# Shaping a minibinder against a helix-turn-helix regulator

The target is a helix-turn-helix transcriptional regulator from Myxococcota, or possibly one domain of it.

Target sequence: MSDGTMNENEVAQEIGKRIRQWRMNTPPPKTRRKRQNETGWRPHMTIEELAKATGLTVTTVNKLELGYKAPRIESLLLLSQAFGCDPSELLPKTKHRNSGKSELLNELAAAAGQLGAKQLRELIKQARGMEPG

Starting 84-residue minibinder: SEEERRRAEEFIRELELRYEGAKDDPYKLNYVLDHMAYKAMESGSRRIYEDFLRLAERFKKENPKHADIIEEYIRYMREFIRSQ

Modelled complex:
Amino acid sequence: MSDGTMNENEVAQEIGKRIRQWRMNTPPPKTRRKRQNETGWRPHMTIEELAKATGLTVTTVNKLELGYKAPRIESLLLLSQAFGCDPSELLPKTKHRNSGKSELLNELAAAAGQLGAKQLRELIKQARGMEPG
Amino acid sequence: SEEERRRAEEFIRELELRYEGAKDDPYKLNYVLDHMAYKAMESGSRRIYEDFLRLAERFKKENPKHADIIEEYIRYMREFIRSQ
Repeated sequence: MSDGTMNENEVAQEIGKRIRQWRMNTPPPKTRRKRQNETGWRPHMTIEELAKATGLTVTTVNKLELGYKAPRIESLLLLSQAFGCDPSELLPKTKHRNSGKSELLNELAAAAGQLGAKQLRELIKQARGMEPG
Repeated sequence: SEEERRRAEEFIRELELRYEGAKDDPYKLNYVLDHMAYKAMESGSRRIYEDFLRLAERFKKENPKHADIIEEYIRYMREFIRSQ
């Protein structure tokens, strides 16, 4: 039974899986989206389109998606930009030691997602000032 | 219709040809399957969606070395069909 620890190969594979999942669920560039709206089809980015959107080569996108190598930080940022997601969506989830807490953290994240950056920074400062339970 | 049958036959022929040329190289295989899955989805034809699945299942059985790559496209095509 796994203790939840991941080695480098497993990390690269999980990142690759998430890259593929985001690519297969991200609509293509706006110009192609108009054409495909006419057919009623819900398209996804091809490997070529993701390479173009990120400036990465087709070979690099392939290798990352298949999990043969972990992305450099720059590649991770470019991919998340192309998908319109936070870079953390492409990483394995961090396990919380207190699992009963994770539901409350999800609720906090949902509530916080409606705040602007200034309000978020103020919330973070307030949280850091609170005594640990 | 005869046109739908012809398009499906052309799709099958292309998928088999491209797969044969790519089956031993995981990068080419991933690229070919992405291209052909995209083409199948774009077609708007349930027959072509099902042809893609039938061929991909066969490819997975005959290519255990790269079955994991093929399985991902089978999974995505099944999800796509369900959403139609």

The site spans a target helix carrying R20, Q21, R23 and M24, a loop that includes W41 to T46, and a mostly helical surface from I47 to Y68. The binder faces it with helices 2 and 4. All structures and binding effects described here come from computation, not measurement.

Each design is made from the template, meaning the best design so far, and is compared with it.

## Helices 2 and 4 across the site

Is the Y27D/D34W design a poorer binder than the starting template?

Prediction: Yes, a far poorer binder. In the template, binder Y27 rests against target K63, L66 and Y68. Binder D34 forms a salt bridge with target R23 and hydrogen-bonds to H44 and the I47 backbone. The edited design cannot be placed reliably on the target, so its contacts are unknown, and neither edit can be singled out.

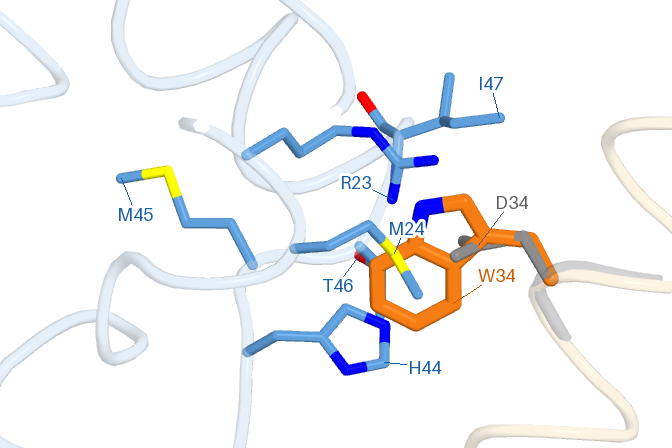
D34W laid onto the template's pose near target R23, H44 and I47, with the old side chain gray, the new one orange and target residues blue. Each close-up shows one of several predicted models, with close polar atoms joined by dashes; the discussion ignores those that don't recur across predictions.

Does M41K/Y76F favour or disfavour binding?

Prediction: It strongly favours binding, and this design becomes the template. Binder M41 only grazes target W41 and H44, whereas K41 lies against P43 and H44 and hydrogen-bonds to H44. On helix 4, binder Y76 touches target M24, while F76, lacking the hydroxyl, also reaches R20 and Q21. Binder N30 loses a hydrogen bond to target R20. Either edit could supply the gain.

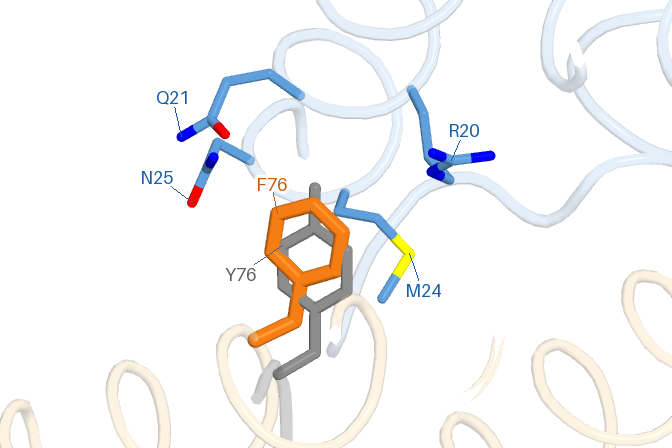
Y76F beside target R20, Q21, M24 and N25.

Is K41R/F76Y likely to harm binding?

Prediction: Yes, it is likely harmful. Binder R41 still lies against target P43 and H44, but exchanges the H44 hydrogen bond for bonds to the M24 and R42 backbones. Binder Y76 also bonds to the target M24 backbone, while losing contact with R20 and Q21. Gains elsewhere, including binder Y49 against target W41, do not make up the difference.

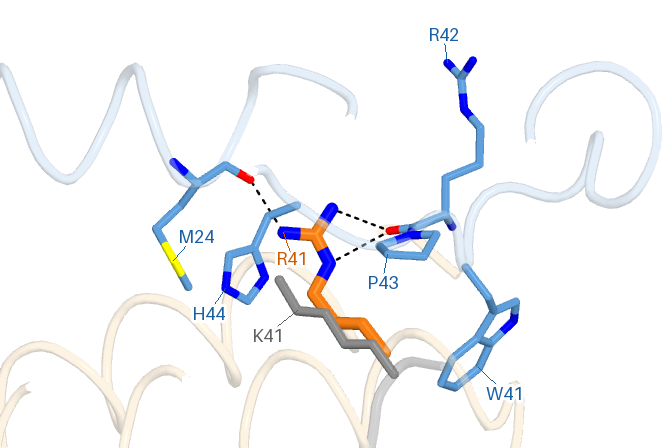
K41R near target M24, R42, P43 and H44.

Would you keep or drop a design with F76Y alone?

Prediction: Drop it; binding suffers greatly. Binder Y76 again trades packing against target R20 and Q21 for a bond to the M24 backbone, and binder K41 loses its packing against target H44. The hydroxyl probably draws the ring out of a better nonpolar fit. The milder loss with K41R/F76Y suggests that arginine partly compensates.

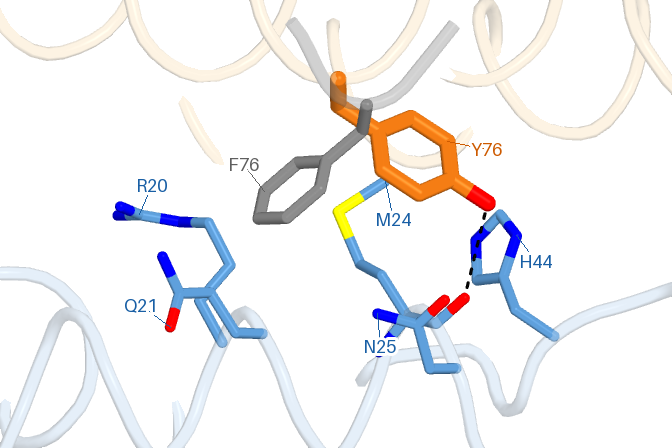
F76Y beside target R20, Q21, M24 and H44.

## The charged patches around target R20 and R23

Is there any binding benefit from Y31R/D34E?

Prediction: None. The pair is a major liability. Binder Y31 hydrogen-bonds to target E48 and covers E48 and V58, while R31 merely touches N62. Binder E34 retains the links to target R23 and H44 but loses I47, and binder Y73 loses its hydrogen bond to target R23. Both edits remove contacts, so either may contribute.

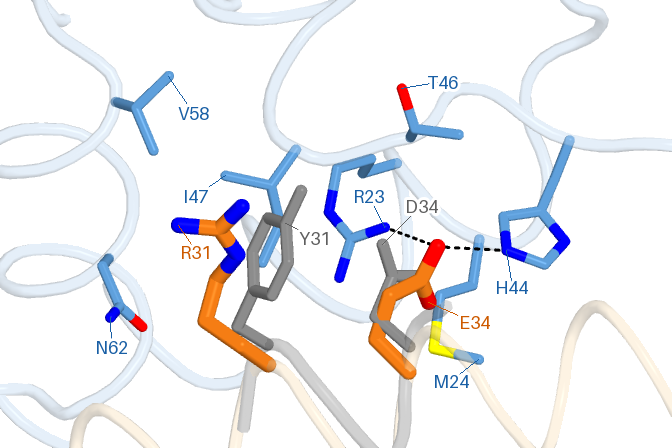
Y31R and D34E among target R23, H44, I47, V58 and N62.

Is the E72R design a poorer binder than the template?

Prediction: Yes, a much poorer one. Binder E72 makes only glancing contact with target R20. R72 presses against that arginine, bringing positive charges together. Repulsion is the likely cost, even though binder N30 regains its hydrogen bond to target R20.

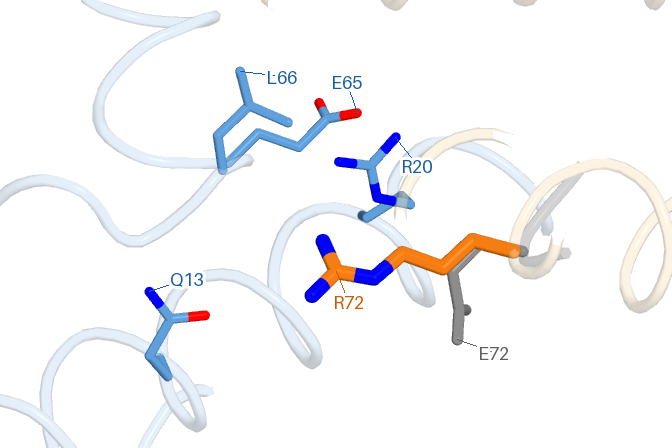
E72R near target Q13, R20, E65 and L66.

Does D34E on its own favour or disfavour binding?

Prediction: It strongly disfavours binding. Binder E34 keeps the salt bridge to target R23 and still touches I47, but the hydrogen bonds to H44 and the I47 backbone disappear. So do those from binder N30 to target E65 and from binder Y73 to target R23. The charge is unchanged, so the extra methylene probably puts the carboxylate out of register.

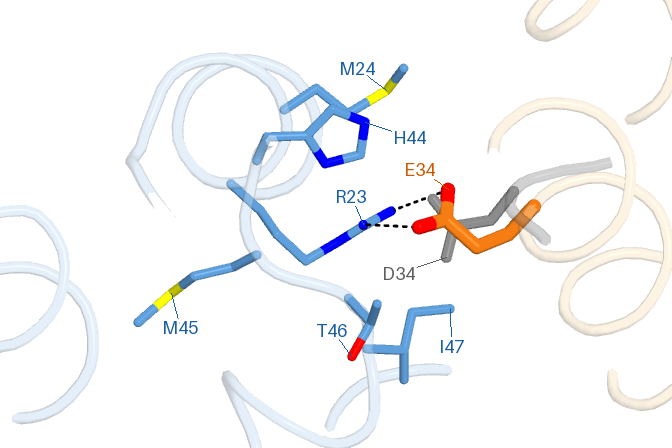
D34E beside target R23, H44, T46 and I47.

## Helix 2 along the target loop

Is Y38D likely to harm binding?

Prediction: Yes, harm is likely. Binder Y38 lies across target P43, H44 and T46 and hydrogen-bonds to R42. D38 gains a salt bridge with target R32 but gives up R42 and P43. A new charge pair apparently cannot replace the broad surface of an aromatic ring here.

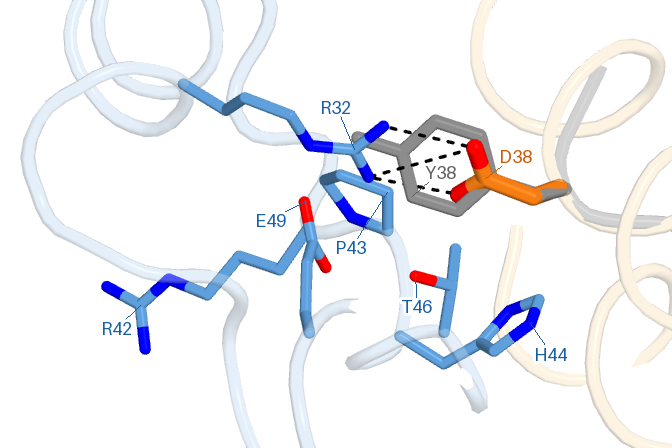
Y38D among target R32, R42, P43, H44 and T46.

Would you keep the D34F design or drop it?

Prediction: Drop it; binding suffers severely. No dependable bound arrangement emerges. Phenylalanine cannot reproduce binder D34's salt bridge to target R23 or its side-chain hydrogen bonds, and the ring is probably too bulky for this polar spot.

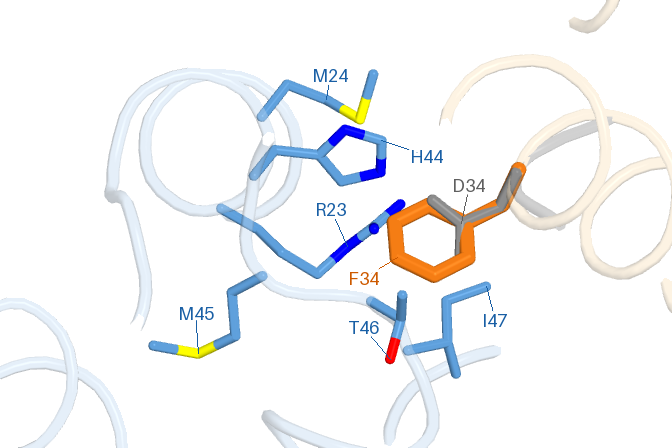
D34F laid onto the template's pose near target R23, H44 and I47.

Does D34N bring any binding benefit?

Prediction: None. It is a serious liability, and the binder's position on the target becomes uncertain. Asparagine is about the size of aspartate and can hydrogen-bond, but has no charge to pair with target R23. Together with D34E, this suggests that binder position 34 needs both a negative charge and a short reach.

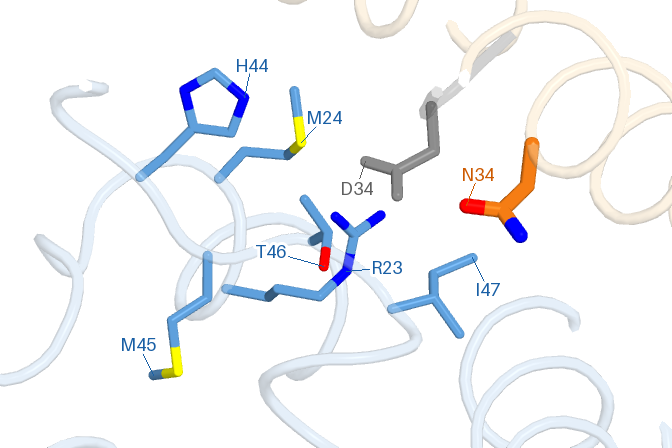
D34N beside target R23, H44, T46 and I47.

## The start of helix 2 and its neighbours

Is the Y27L design a poorer binder than the template?

Prediction: No, it is a better binder, and Y27L joins M41K/Y76F in the template. Like Y27, binder L27 touches target N62, K63, L66 and Y68 and makes a backbone hydrogen bond to N62. The unchanged contacts do not explain the gain, although a compact aliphatic side chain may fit this surface more comfortably.

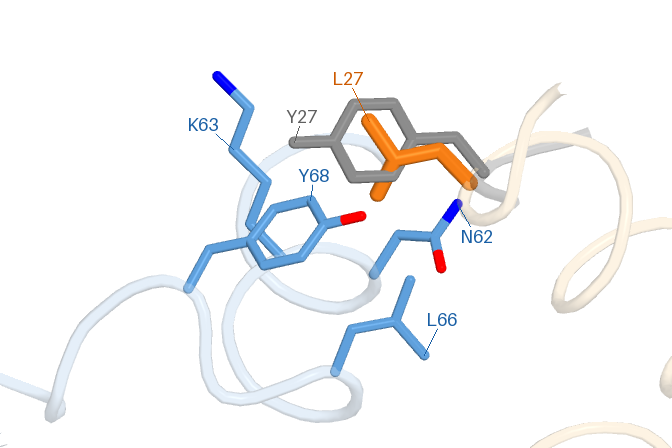
Y27L against target N62, K63, L66 and Y68.

Does L27Q/A37H favour or disfavour binding?

Prediction: It disfavours binding heavily. Binder Q27 keeps leucine's contacts but puts a polar amide near target L66 and Y68. Binder A37 scarcely reaches target M24 and H44, whereas H37 presses on both and hydrogen-bonds to H44. Meanwhile, target H44 loses its bond to binder D34 and its packing with binder Y38. Crowding is plausible, but neither edit is tested alone.

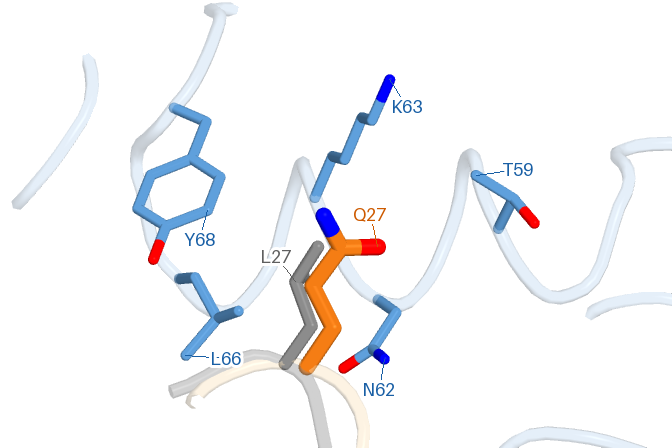
L27Q beside target N62, K63, L66 and Y68.

Is L27N/N30W likely to harm binding?

Prediction: Yes, it is likely very harmful. In the template, binder N30 hydrogen-bonds to target R20, N62 and E65, next to the nonpolar contact made by binder L27. The edited design yields no trustworthy complex. A bulky tryptophan could disrupt that network and asparagine could weaken the packing, but their effects cannot be separated.

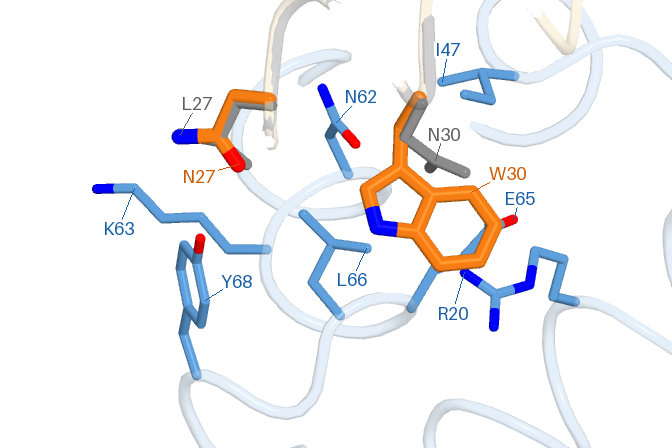
L27N and N30W laid onto the template's pose near target R20, N62, E65 and L66.

## Helix 4 and its partners on helix 2

Would you keep the D34E/F76N design or drop it?

Prediction: Drop it; binding falls sharply. Binder E34 holds target R23 but loses the hydrogen bonds to H44 and the I47 backbone. Binder N76 only brushes target M24, where F76 covers R20, Q21 and M24. D34E is already costly alone in an earlier template, so the share due to F76N is unclear.

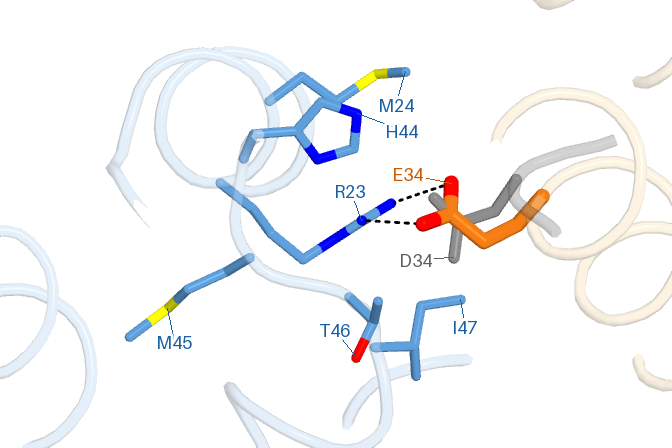
D34E near target R23, M24, H44 and I47.

Is there any binding benefit from E72Q?

Prediction: None. It is a liability. Binder E72 and Q72 both rest against target R20, so the contacts alone show no cause. The amide has a similar shape but no charge, which points to lost electrostatic attraction to the arginine.

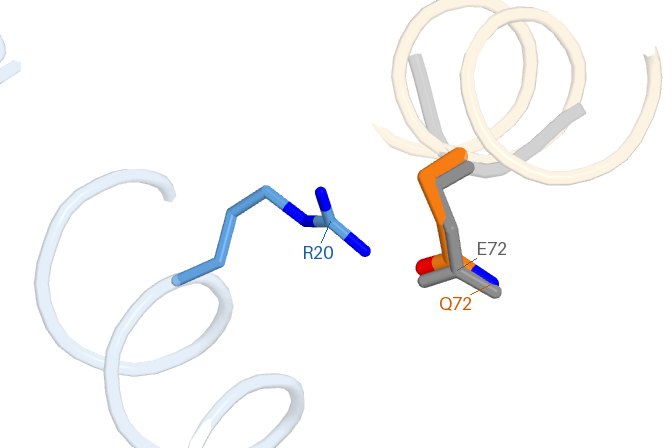
E72Q beside target R20.

Is the N30M/K41N design a poorer binder than the template?

Prediction: Yes, poorer by a wide margin. Binder M30 touches target I47, N62, E65 and L66 but lacks N30's hydrogen bonds. Binder N41 leaves target H44 for the R42 backbone, and binder F76 slips off target R20 and Q21. A new salt bridge from binder E72 to target R20 does not rescue the design, and either edit could be responsible.

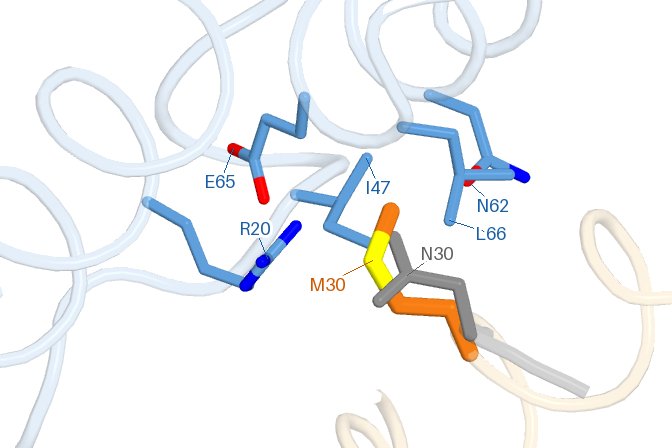
N30M among target R20, I47, N62, E65 and L66.

Does L27A/E72K favour or disfavour binding?

Prediction: It does neither appreciably, and the template stays. However, the binder is modelled in a different pose. Binder A27 meets target R35 instead of the L66 patch, and binder K72 leaves target R20 to form a salt bridge with E48. The tie therefore says little about whether either edit suits the original interface.

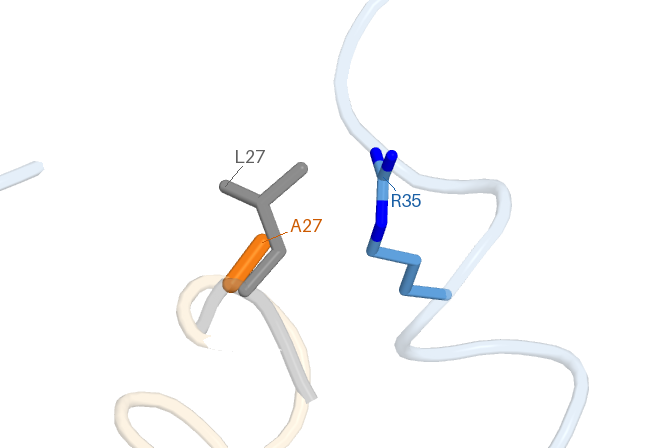
L27A near target R35, with the old binder laid onto the new pose.

Is E72D likely to harm binding?

Prediction: No, it is likely neutral, and the template retains E72. Binder D72 stays against target R20 and forms a salt bridge with it, without a clear net gain. Alongside E72Q and E72R, this suggests that negative charge matters more than length at this position in the usual pose.

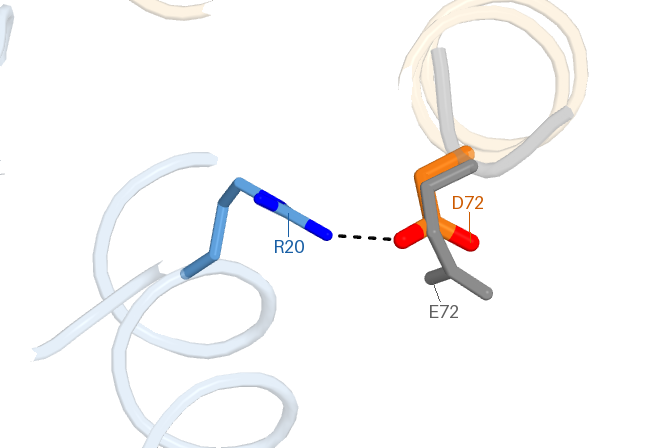
E72D beside target R20.

## The binder loop after helix 2

Would you keep the G44S design or drop it?

Prediction: Keep it; binding improves, and it becomes the template. Binder G44 has only a faint contact with target W41, while S44 hydrogen-bonds to target Q36. That bond plausibly extends the interface, and serine may also make the loop less flexible.

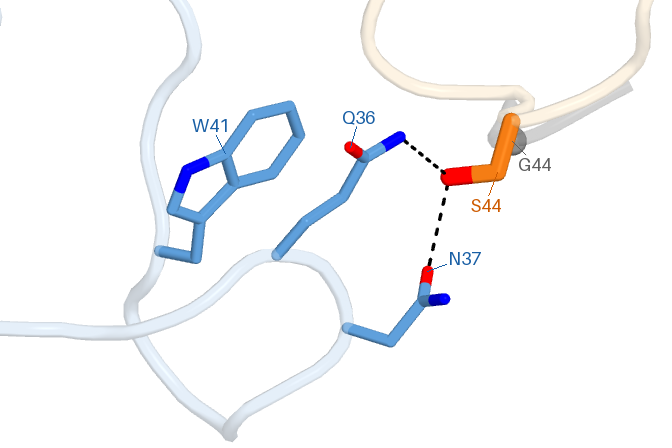
G44S near target Q36, N37 and W41.

## The whole interface

The best design overall carries Y27L/M41K/G44S/Y76F. It is predicted to bind far better than the starting design, and its interface is modelled with confidence.

Final sequence: SEEERRRAEEFIRELELRYEGAKDDPLKLNYVLDHMAYKAKESSSRRIYEDFLRLAERFKKENPKHADIIEEYIRFMREFIRSQ

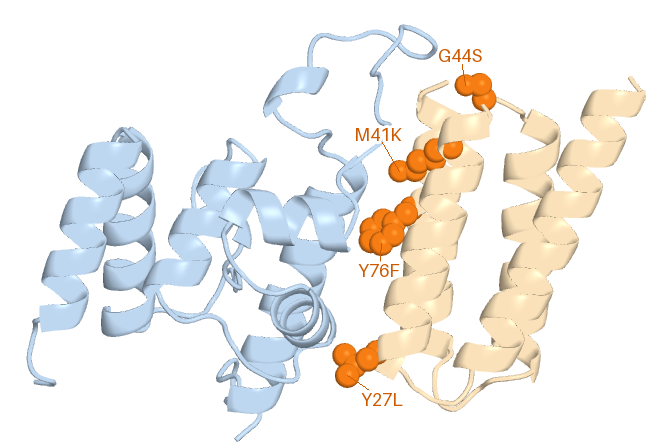
The final complex, with the target pale blue, the binder pale orange and side chains that differ from the start as orange spheres.

At the centre, the predictions favour short, precisely placed polar side chains. Binder D34 has the clearest support: it engages target R23, H44 and the I47 backbone, and longer, neutral and aromatic replacements all fare much worse. Binder N30, bonding to target R20, N62 and E65, and binder Y31, against target E48 and V58, also look worth keeping, though they are changed only in paired edits.

Around that centre, the predictions favour leucine at binder position 27 against target L66 and Y68, tyrosine at 38 along the target loop, and phenylalanine at 76 against target R20, Q21 and M24. They also prefer an acidic residue at binder position 72 near target R20, and serine at 44 to reach target Q36. Binder K41 fits against target P43 and H44, although its own contribution is not isolated.

In this pose, the predictions argue against replacing binder D34, adding a hydroxyl to F76, swapping the ring at 38 for aspartate, or placing a neutral or positive side chain at 72. More tentatively, they discourage added bulk at binder positions 30 and 37.